# Designing a nanobody against an ABM domain-containing protein

The target is an ABM domain-containing protein from Phaeosphaeriaceae: MAASATPQAAITTSVHVKVIVDPVNTAAFLAALKRAQTVVTALPESVSWELYHKPEAPGEFRYTENWNASLEWIMAAAAENEACQEYFATTEKMLIKPREMEVWTRMDGDGWVVLKE

The starting nanobody, numbered sequentially along its chain: EVQLVESGGGLVQAGGSLRLSCAASGFTFEPYMMYWYRQAPGKEREWVAAISNGGRTYYADSVKGRFTISRDNSKNTVYLQMNSLKPEDTAVYYCNVLTEISSGTYVMYWGQGTQVTVSS

Co-folded model of the target and the binder:
């Protein structure tokens, strides 16, 4: 029996978070972020999650969260999830600038989504 | 610039009540979810409560039934009514918002906090 595959095309919201940490806090920050990632990606509405860095700019990170959910749903889910809120509270002292969040809607028409095997 | 200013903290006996206020300025208040956090001496900052733009409320388990978050959009203010206070509620209380600074870009801001001390 082949399991029914859920298409990756079910992404409605992409959240891009930019964080700039004091480089001395990198290990502690990544440990806290891993705990948040684990809780987030356990949700059925979470589709994918990626972390990026710039080797030439230590302490600068960007992570992307792709969701099959509206922004309003995502914000409500985070608000009631103590693990997500603990991540924000714990890491605040590690940042040298306020964290920034960018919200995007994926363009699903006209062949803009290409998933390679 | 975005500013959040907490007030209403103080010294209170266990079992007592306090009402905290957070006055917000520098952004359009109504559309944003507002949060309360607290930090006890020697502990990590922890989340307490949140209220959505539509008035839906959320609470940490440790404060459910004792604390009530509310907002007054005409005054750009969020409140935390704290009843049945316990010594464990002693902390600096912070207001927090994730607000849009340009189309699709949000930044998280914090107030400077207000001290709540609950004596036994």
């Amino acid at each position: 029996m082949a399991a029914s595959a859920t298409p990756q095309a079910a992404i409605t919201t992409s959240v891009h978070v930019k964080v700039i940490v004091d480089p001395v806090n990198t290990a502690a920050f990544l440990a806290a972020l891993k705990r948040a990632q684990t809780v987030v990606t356990a949700l059925p509405e979470s589709v994918s999650w990626e972390l990026y860095h710039k080797p030439e700019a230590p302490g600068e990170f960007r992570y992307t969260e792709n969701w099959n959910a509206s922004l309003e749903w995502i914000m409500a889910a985070a608000a009631e999830n103590e693990a997500c809120q603990e991540y924000f509270a714990t890491t605040e002292k590690m940042l040298i600038k306020p964290r920034e969040m960018e919200v995007w809607t994926r363009m699903d028409g006209d062949g803009w989504v290409v998933l390679k095997e | 610039e975005v500013q959040l200013v907490e007030s209403g903290g103080g010294l209170v006996q266990a079992g007592g009540s306090l009402r905290l206020s957070c006055a917000a300025s520098g952004f359009t208040f109504e559309p944003y979810m507002m949060y309360w956090y607290r930090q006890a001496p020697g502990k990590e900052r922890e989340w307490v409560a949140a209220i959505s733009n539509g008035g839906r409320t959320y609470y940490a388990d440790s404060v459910k039934g004792r604390f009530t978050i509310s907002r007054d959009n005409s005054k750009n203010t969020v409140y935390l009514q704290m009843n049945s206070l316990k010594p464990e509620d002693t902390a600096v209380y912070y207001c927090n918002v994730l607000t849009e600074i340009s189309s699709g870009t949000y930044v998280m801001y914090w107030g400077q906090g207000t001290q709540v001390t609950v004596s036994s």

Every structure and outcome here is a computer's prediction, not a laboratory measurement.

## Binder positions 33 and 106

Round 1. How would you rate Met33Glu in CDR1, together with Tyr106Arg in CDR3, for predicted binding?

Result: Harmful, most likely. Neither the start nor this variant settles into a reliable pose, so contacts cannot explain the decline. The start remains the best design so far.

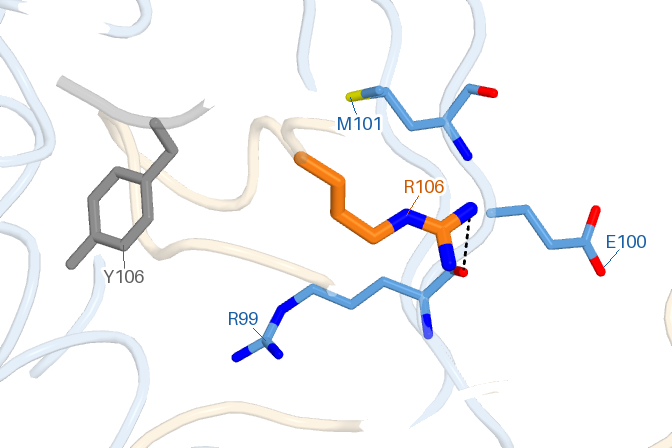
Tyr106Arg near target Arg99, Glu100 and Met101, with the old binder laid onto the new pose, the old side chain gray, the new one orange and target residues blue. Dashes in these pictures mark polar contacts in a single prediction; a bond that most other predictions lack is treated as absent in the text.

Round 2. What is the predicted verdict on Met33Tyr alone?

Result: Strongly beneficial. A well-defined pose appears, with Tyr33 lying against Met75, Ala76 and Ala79 of a target helix. Small alanines leave room for a broad ring, which probably suits this nonpolar patch better than a flexible methionine. Tyr33 is carried forward.

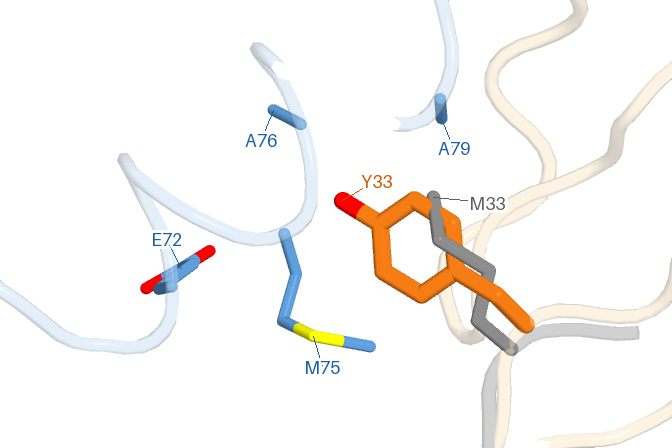
Met33Tyr beside target Glu72, Met75, Ala76 and Ala79.

Round 3. After Tyr106Ser, how well is the nanobody expected to bind?

Result: Probably far less well than before. Binder Tyr106 rests on target Leu71, Met101 and Val103, and its backbone hydrogen-bonds to that of Met101. With serine, the pose becomes uncertain again, suggesting that this greasy patch needs a large side chain. Tyr106 stays.

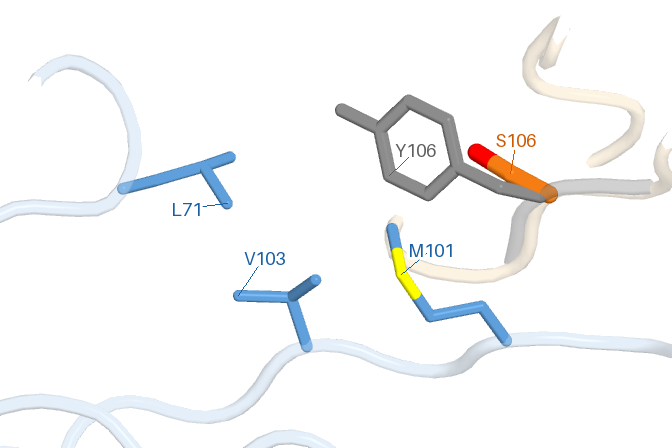
Tyr106Ser with target Leu71, Met101 and Val103.

## Around the CDR loops

Round 4. With Thr28Lys and Glu30Thr in CDR1, is predicted binding increased, decreased or unchanged?

Result: Essentially unchanged. Neither position keeps a consistent hold on the target before or after, which may be why the shift in charge matters little. Neither substitution is kept.

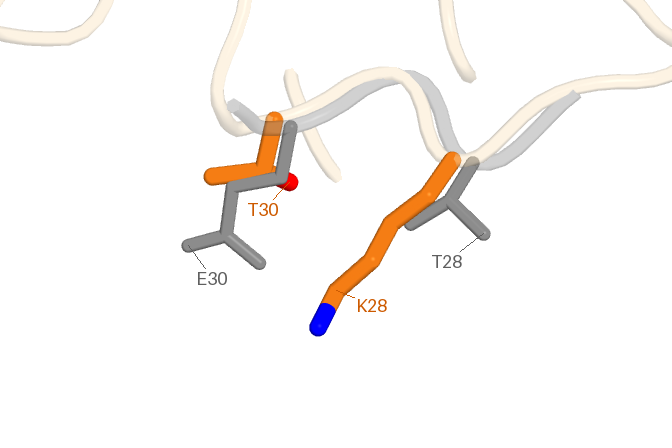
Thr28Lys and Glu30Thr, with no target residue near enough to draw.

Round 5. Could you say whether Ala50Lys in CDR2 is favourable for predicted binding?

Result: No, unfavourable. Binder Ala50 only grazes target Ala79, whereas lysine presses against it and hydrogen-bonds to its backbone. However, binder Tyr33 loses target Met75 and Ala76, and binder Tyr35 loses target Gln85. The long side chain seems to gain its bond at its neighbours' expense, and Ala50 stays.

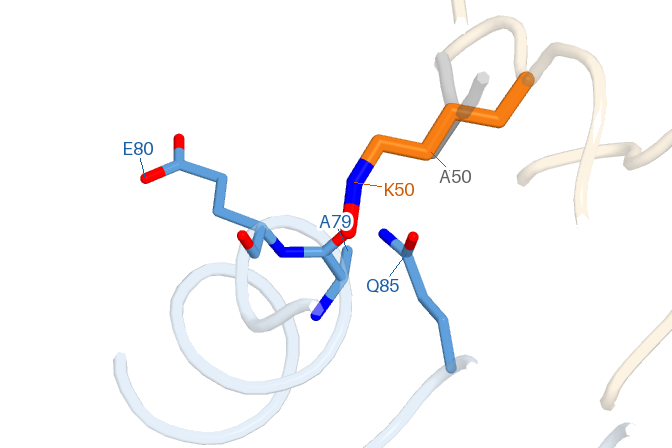
Ala50Lys near target Ala79, Glu80 and Gln85.

Round 6. How would you rate Ser103Pro in CDR3 for predicted binding?

Result: Beneficial, most likely. Neither serine nor proline makes lasting contact with the target, so contacts do not explain the gain. Proline restricts the backbone and may steady the loop in a useful shape. Pro103 joins Tyr33 in the best design so far.

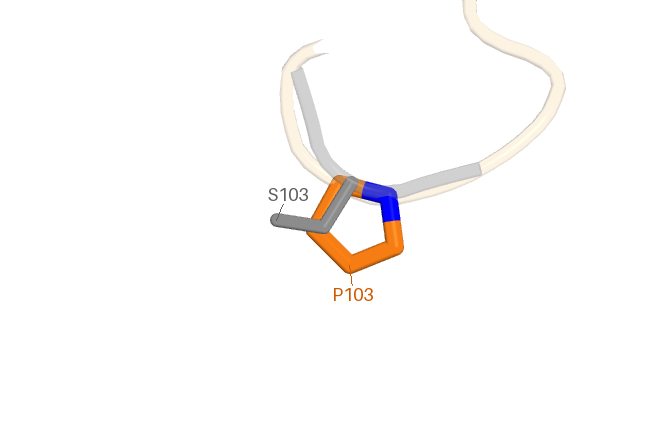
Ser103Pro, with no target residue close enough to show.

## CDR1 and the target helix

Round 7. What is the predicted verdict on Tyr32Leu?

Result: Detrimental. Binder Tyr32 has no stable contact, and leucine just brushes target Met75. Meanwhile, binder Tyr33 loses target Ala76, and framework Glu44 loses target Thr90. The faint new contact apparently does not offset these losses, and the variant is set aside.

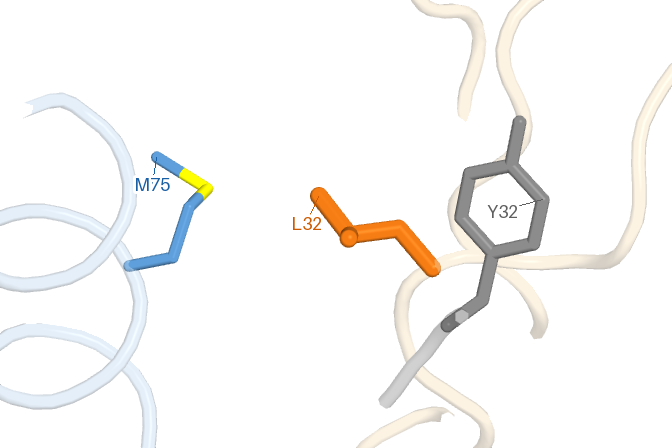
Tyr32Leu beside target Met75.

Round 8. After Tyr32Leu together with Glu100Arg in CDR3, how well is the nanobody expected to bind?

Result: Probably better than before. Leu32 now nestles against target Met75, and binder Tyr109 gains target Pro98. The Ala76 and Thr90 contacts are lost again, as is that between binder Tyr35 and target Ala79.

Comparison with round 7 shows that Glu100Arg makes the difference when Leu32 is present. Yet binder position 100 has no persistent target contact as either residue, so the effect is presumably indirect, perhaps through loop shape or overall charge. Both substitutions are carried forward.

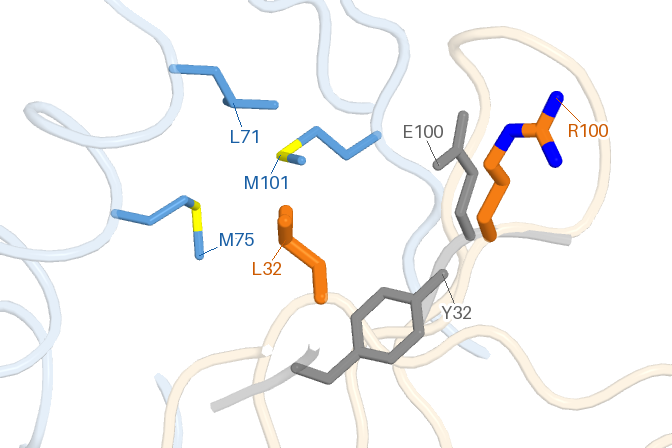
Tyr32Leu and Glu100Arg, with target Leu71, Met75 and Met101.

Round 9. With Tyr33Arg, is predicted binding increased, decreased or unchanged?

Result: Greatly decreased. Binder Tyr33 covers target Met75 and Ala79, while arginine retains only Met75. A flexible, charged side chain is probably a poor replacement for a flat ring on this nonpolar surface. Tyr33 stays.

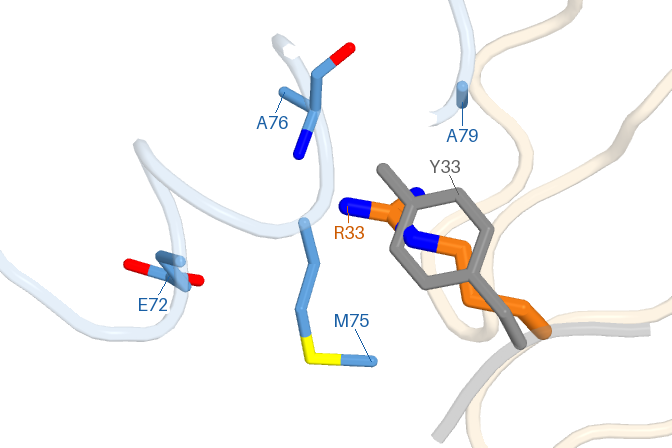
Tyr33Arg near target Glu72, Met75, Ala76 and Ala79.

Round 10. Is Leu32Val a favourable change for predicted binding?

Result: No, unfavourable. Valine still sits against target Met75, and binder Tyr106 now touches that residue too, so no lost contact accounts for the decline. The shorter side chain may simply fit less snugly. Leu32 stays.

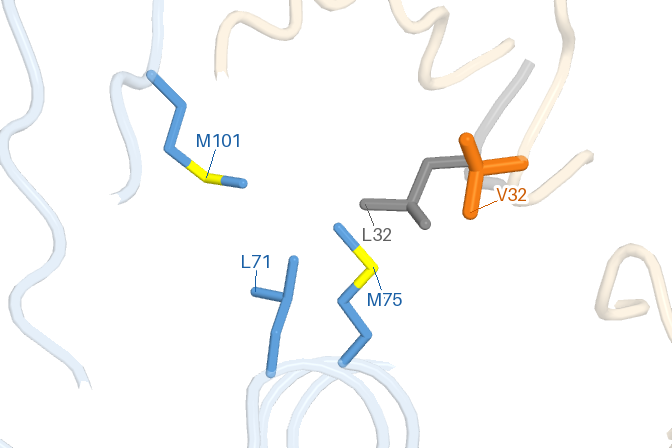
Leu32Val with target Leu71, Met75 and Met101.

## CDR3, its neighbours and the target strand

Round 11. How would you rate Met108Val for predicted binding?

Result: Very harmful, most likely. Binder Met108 lies against target Phe88 and Arg99 and forms a backbone hydrogen bond with Arg99. Valine keeps the Arg99 interactions but seems too short to reach Phe88. The salt bridge from binder Arg56 to target Glu80 also goes, as does binder Val107's contact with target Pro98. Met108 stays.

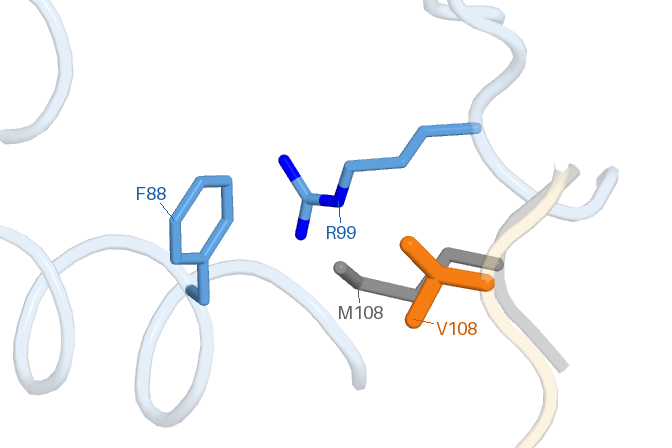
Met108Val beside target Phe88 and Arg99.

Round 12. What is the predicted verdict on Gly104Pro?

Result: Strongly detrimental. Binder Gly104 makes a backbone hydrogen bond with Val103 in the target strand. Proline keeps such a bond and adds contact with target Glu102 and Trp104, but the Arg56 salt bridge disappears. The loop may need a backbone shape that glycine adopts more easily. Gly104 stays.

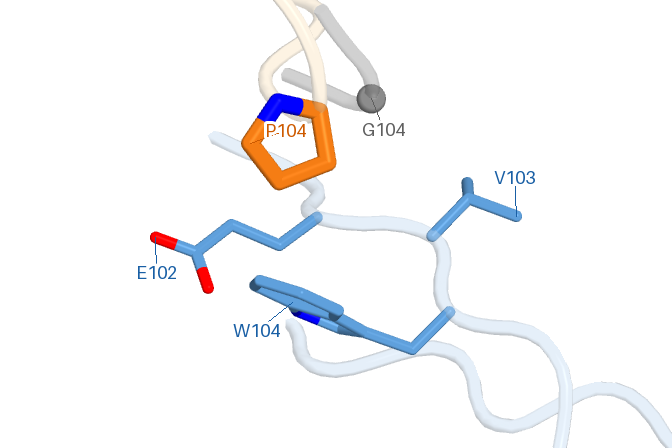
Gly104Pro against target Glu102, Val103 and Trp104.

Round 13. After Tyr33Phe in CDR1 and Ile101Ser in CDR3, how well is the nanobody expected to bind?

Result: Probably less well than before. Phe33 keeps target Met75 but trades Ala79 for Ala76, and Ser101 loses isoleucine's light touch on target Glu100. Binder Tyr37 and Trp110 gain target Gln85 and Phe88, respectively, but the salt bridges from binder Glu44 to target Lys93 and from Arg56 to Glu80 break. The binder may have shifted, though neither substitution can be blamed alone. Both are dropped.

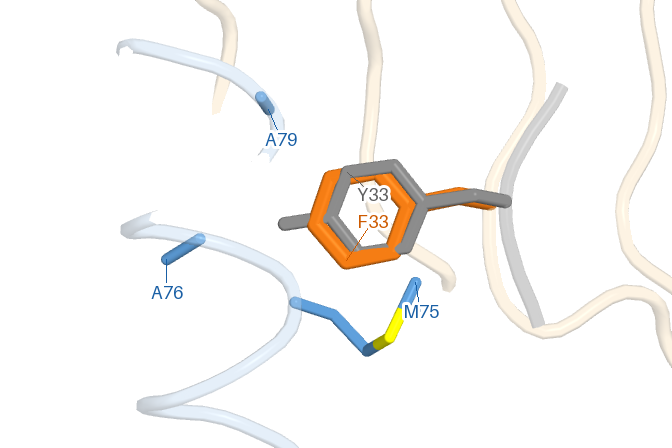
Tyr33Phe beside target Met75, Ala76 and Ala79.

Round 14. With Gly104Ile, is predicted binding increased, decreased or unchanged?

Result: Greatly decreased. Isoleucine preserves glycine's backbone bond to target Val103 and leans on target Trp104. However, the binder loses the Arg56 salt bridge, Met108's backbone bond to target Arg99 and Tyr109's contact with target Pro98. As with proline, a side chain here appears to disturb the wider fit, so Gly104 stays.

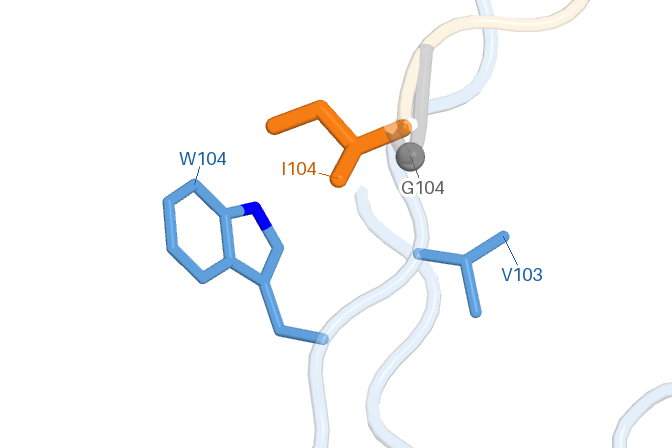
Gly104Ile next to target Val103 and Trp104.

Round 15. Could you say whether Tyr35His in CDR1, paired with Tyr106Ser, is favourable for predicted binding?

Result: No, very unfavourable. Beforehand, binder Tyr35 skims target Met75, while Tyr106 covers target Leu71, Met101 and Val103. Afterwards, no dependable pose remains. Tyr106Ser did this alone in round 3, so it may suffice here, and the effect of His35 is unknown. Both tyrosines stay.

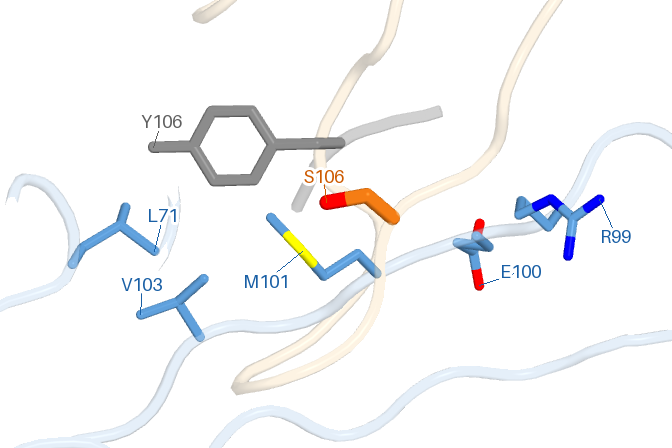
Tyr106Ser, with the variant laid onto the earlier design's pose, near target Leu71, Arg99, Glu100, Met101 and Val103.

Round 16. What does Met108His do to predicted binding?

Result: It is very harmful, most likely. Histidine only grazes target Phe88 and Pro98, and it lacks methionine's packing and backbone bond with Arg99. Binder Glu44 gains target Thr90 and Tyr106 gains Met75, but the Arg56 salt bridge breaks, and binder Val107 and Tyr109 both leave Pro98. Together with valine, this suggests that the site needs a long, flexible, nonpolar side chain. Met108 stays.

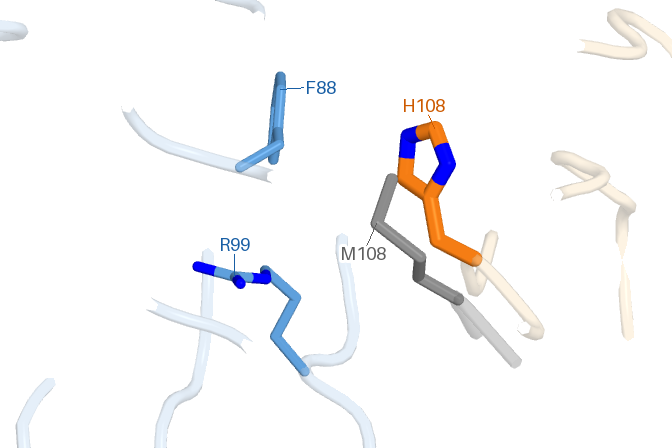
Met108His near target Phe88 and Arg99.

## What this target wants

The best design overall comes from round 8 and carries Tyr32Leu, Met33Tyr, Glu100Arg and Ser103Pro: EVQLVESGGGLVQAGGSLRLSCAASGFTFEPLYMYWYRQAPGKEREWVAAISNGGRTYYADSVKGRFTISRDNSKNTVYLQMNSLKPEDTAVYYCNVLTRISPGTYVMYWGQGTQVTVSS

Its modelled interface is well defined, and its predicted binding is far better than that of the start.

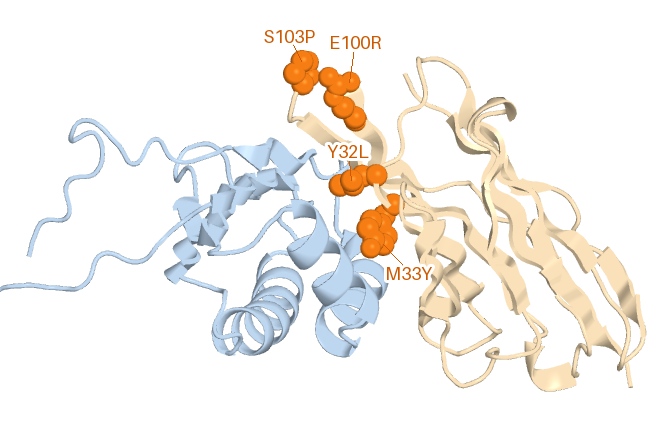
The whole final complex, with the target pale blue, the binder pale orange and side chains that differ from the start as orange spheres.

On the target helix, the predictions favor nonpolar cover: binder Tyr33 over Met75 and Ala79, with Leu32 and Leu98 also on Met75. Leucine at 32 is preferred to valine, but is part of an improvement only alongside Arg100.

Along the target strand and adjoining loop, they favor a CDR3 that pairs backbone to backbone through Gly104, Tyr106 and Met108. Position 104 does best as glycine, 106 as a large aromatic on target Leu71, Met101 and Val103, and 108 as a methionine reaching target Phe88. Binder Pro103 and Arg100 appear to help indirectly.

The modelled interface also includes salt bridges from binder Glu44 to target Lys93 and from binder Arg56 to target Glu80, and packing by binder Tyr37, Arg45, Trp47, Tyr58 and Trp110 on the target's helices, though no round changes these residues.

The predictions argue against arginine at binder position 33, lysine at 50, proline or isoleucine at 104, serine at 106, and valine or histidine at 108. They also caution against counting a new contact as progress before checking what is lost elsewhere.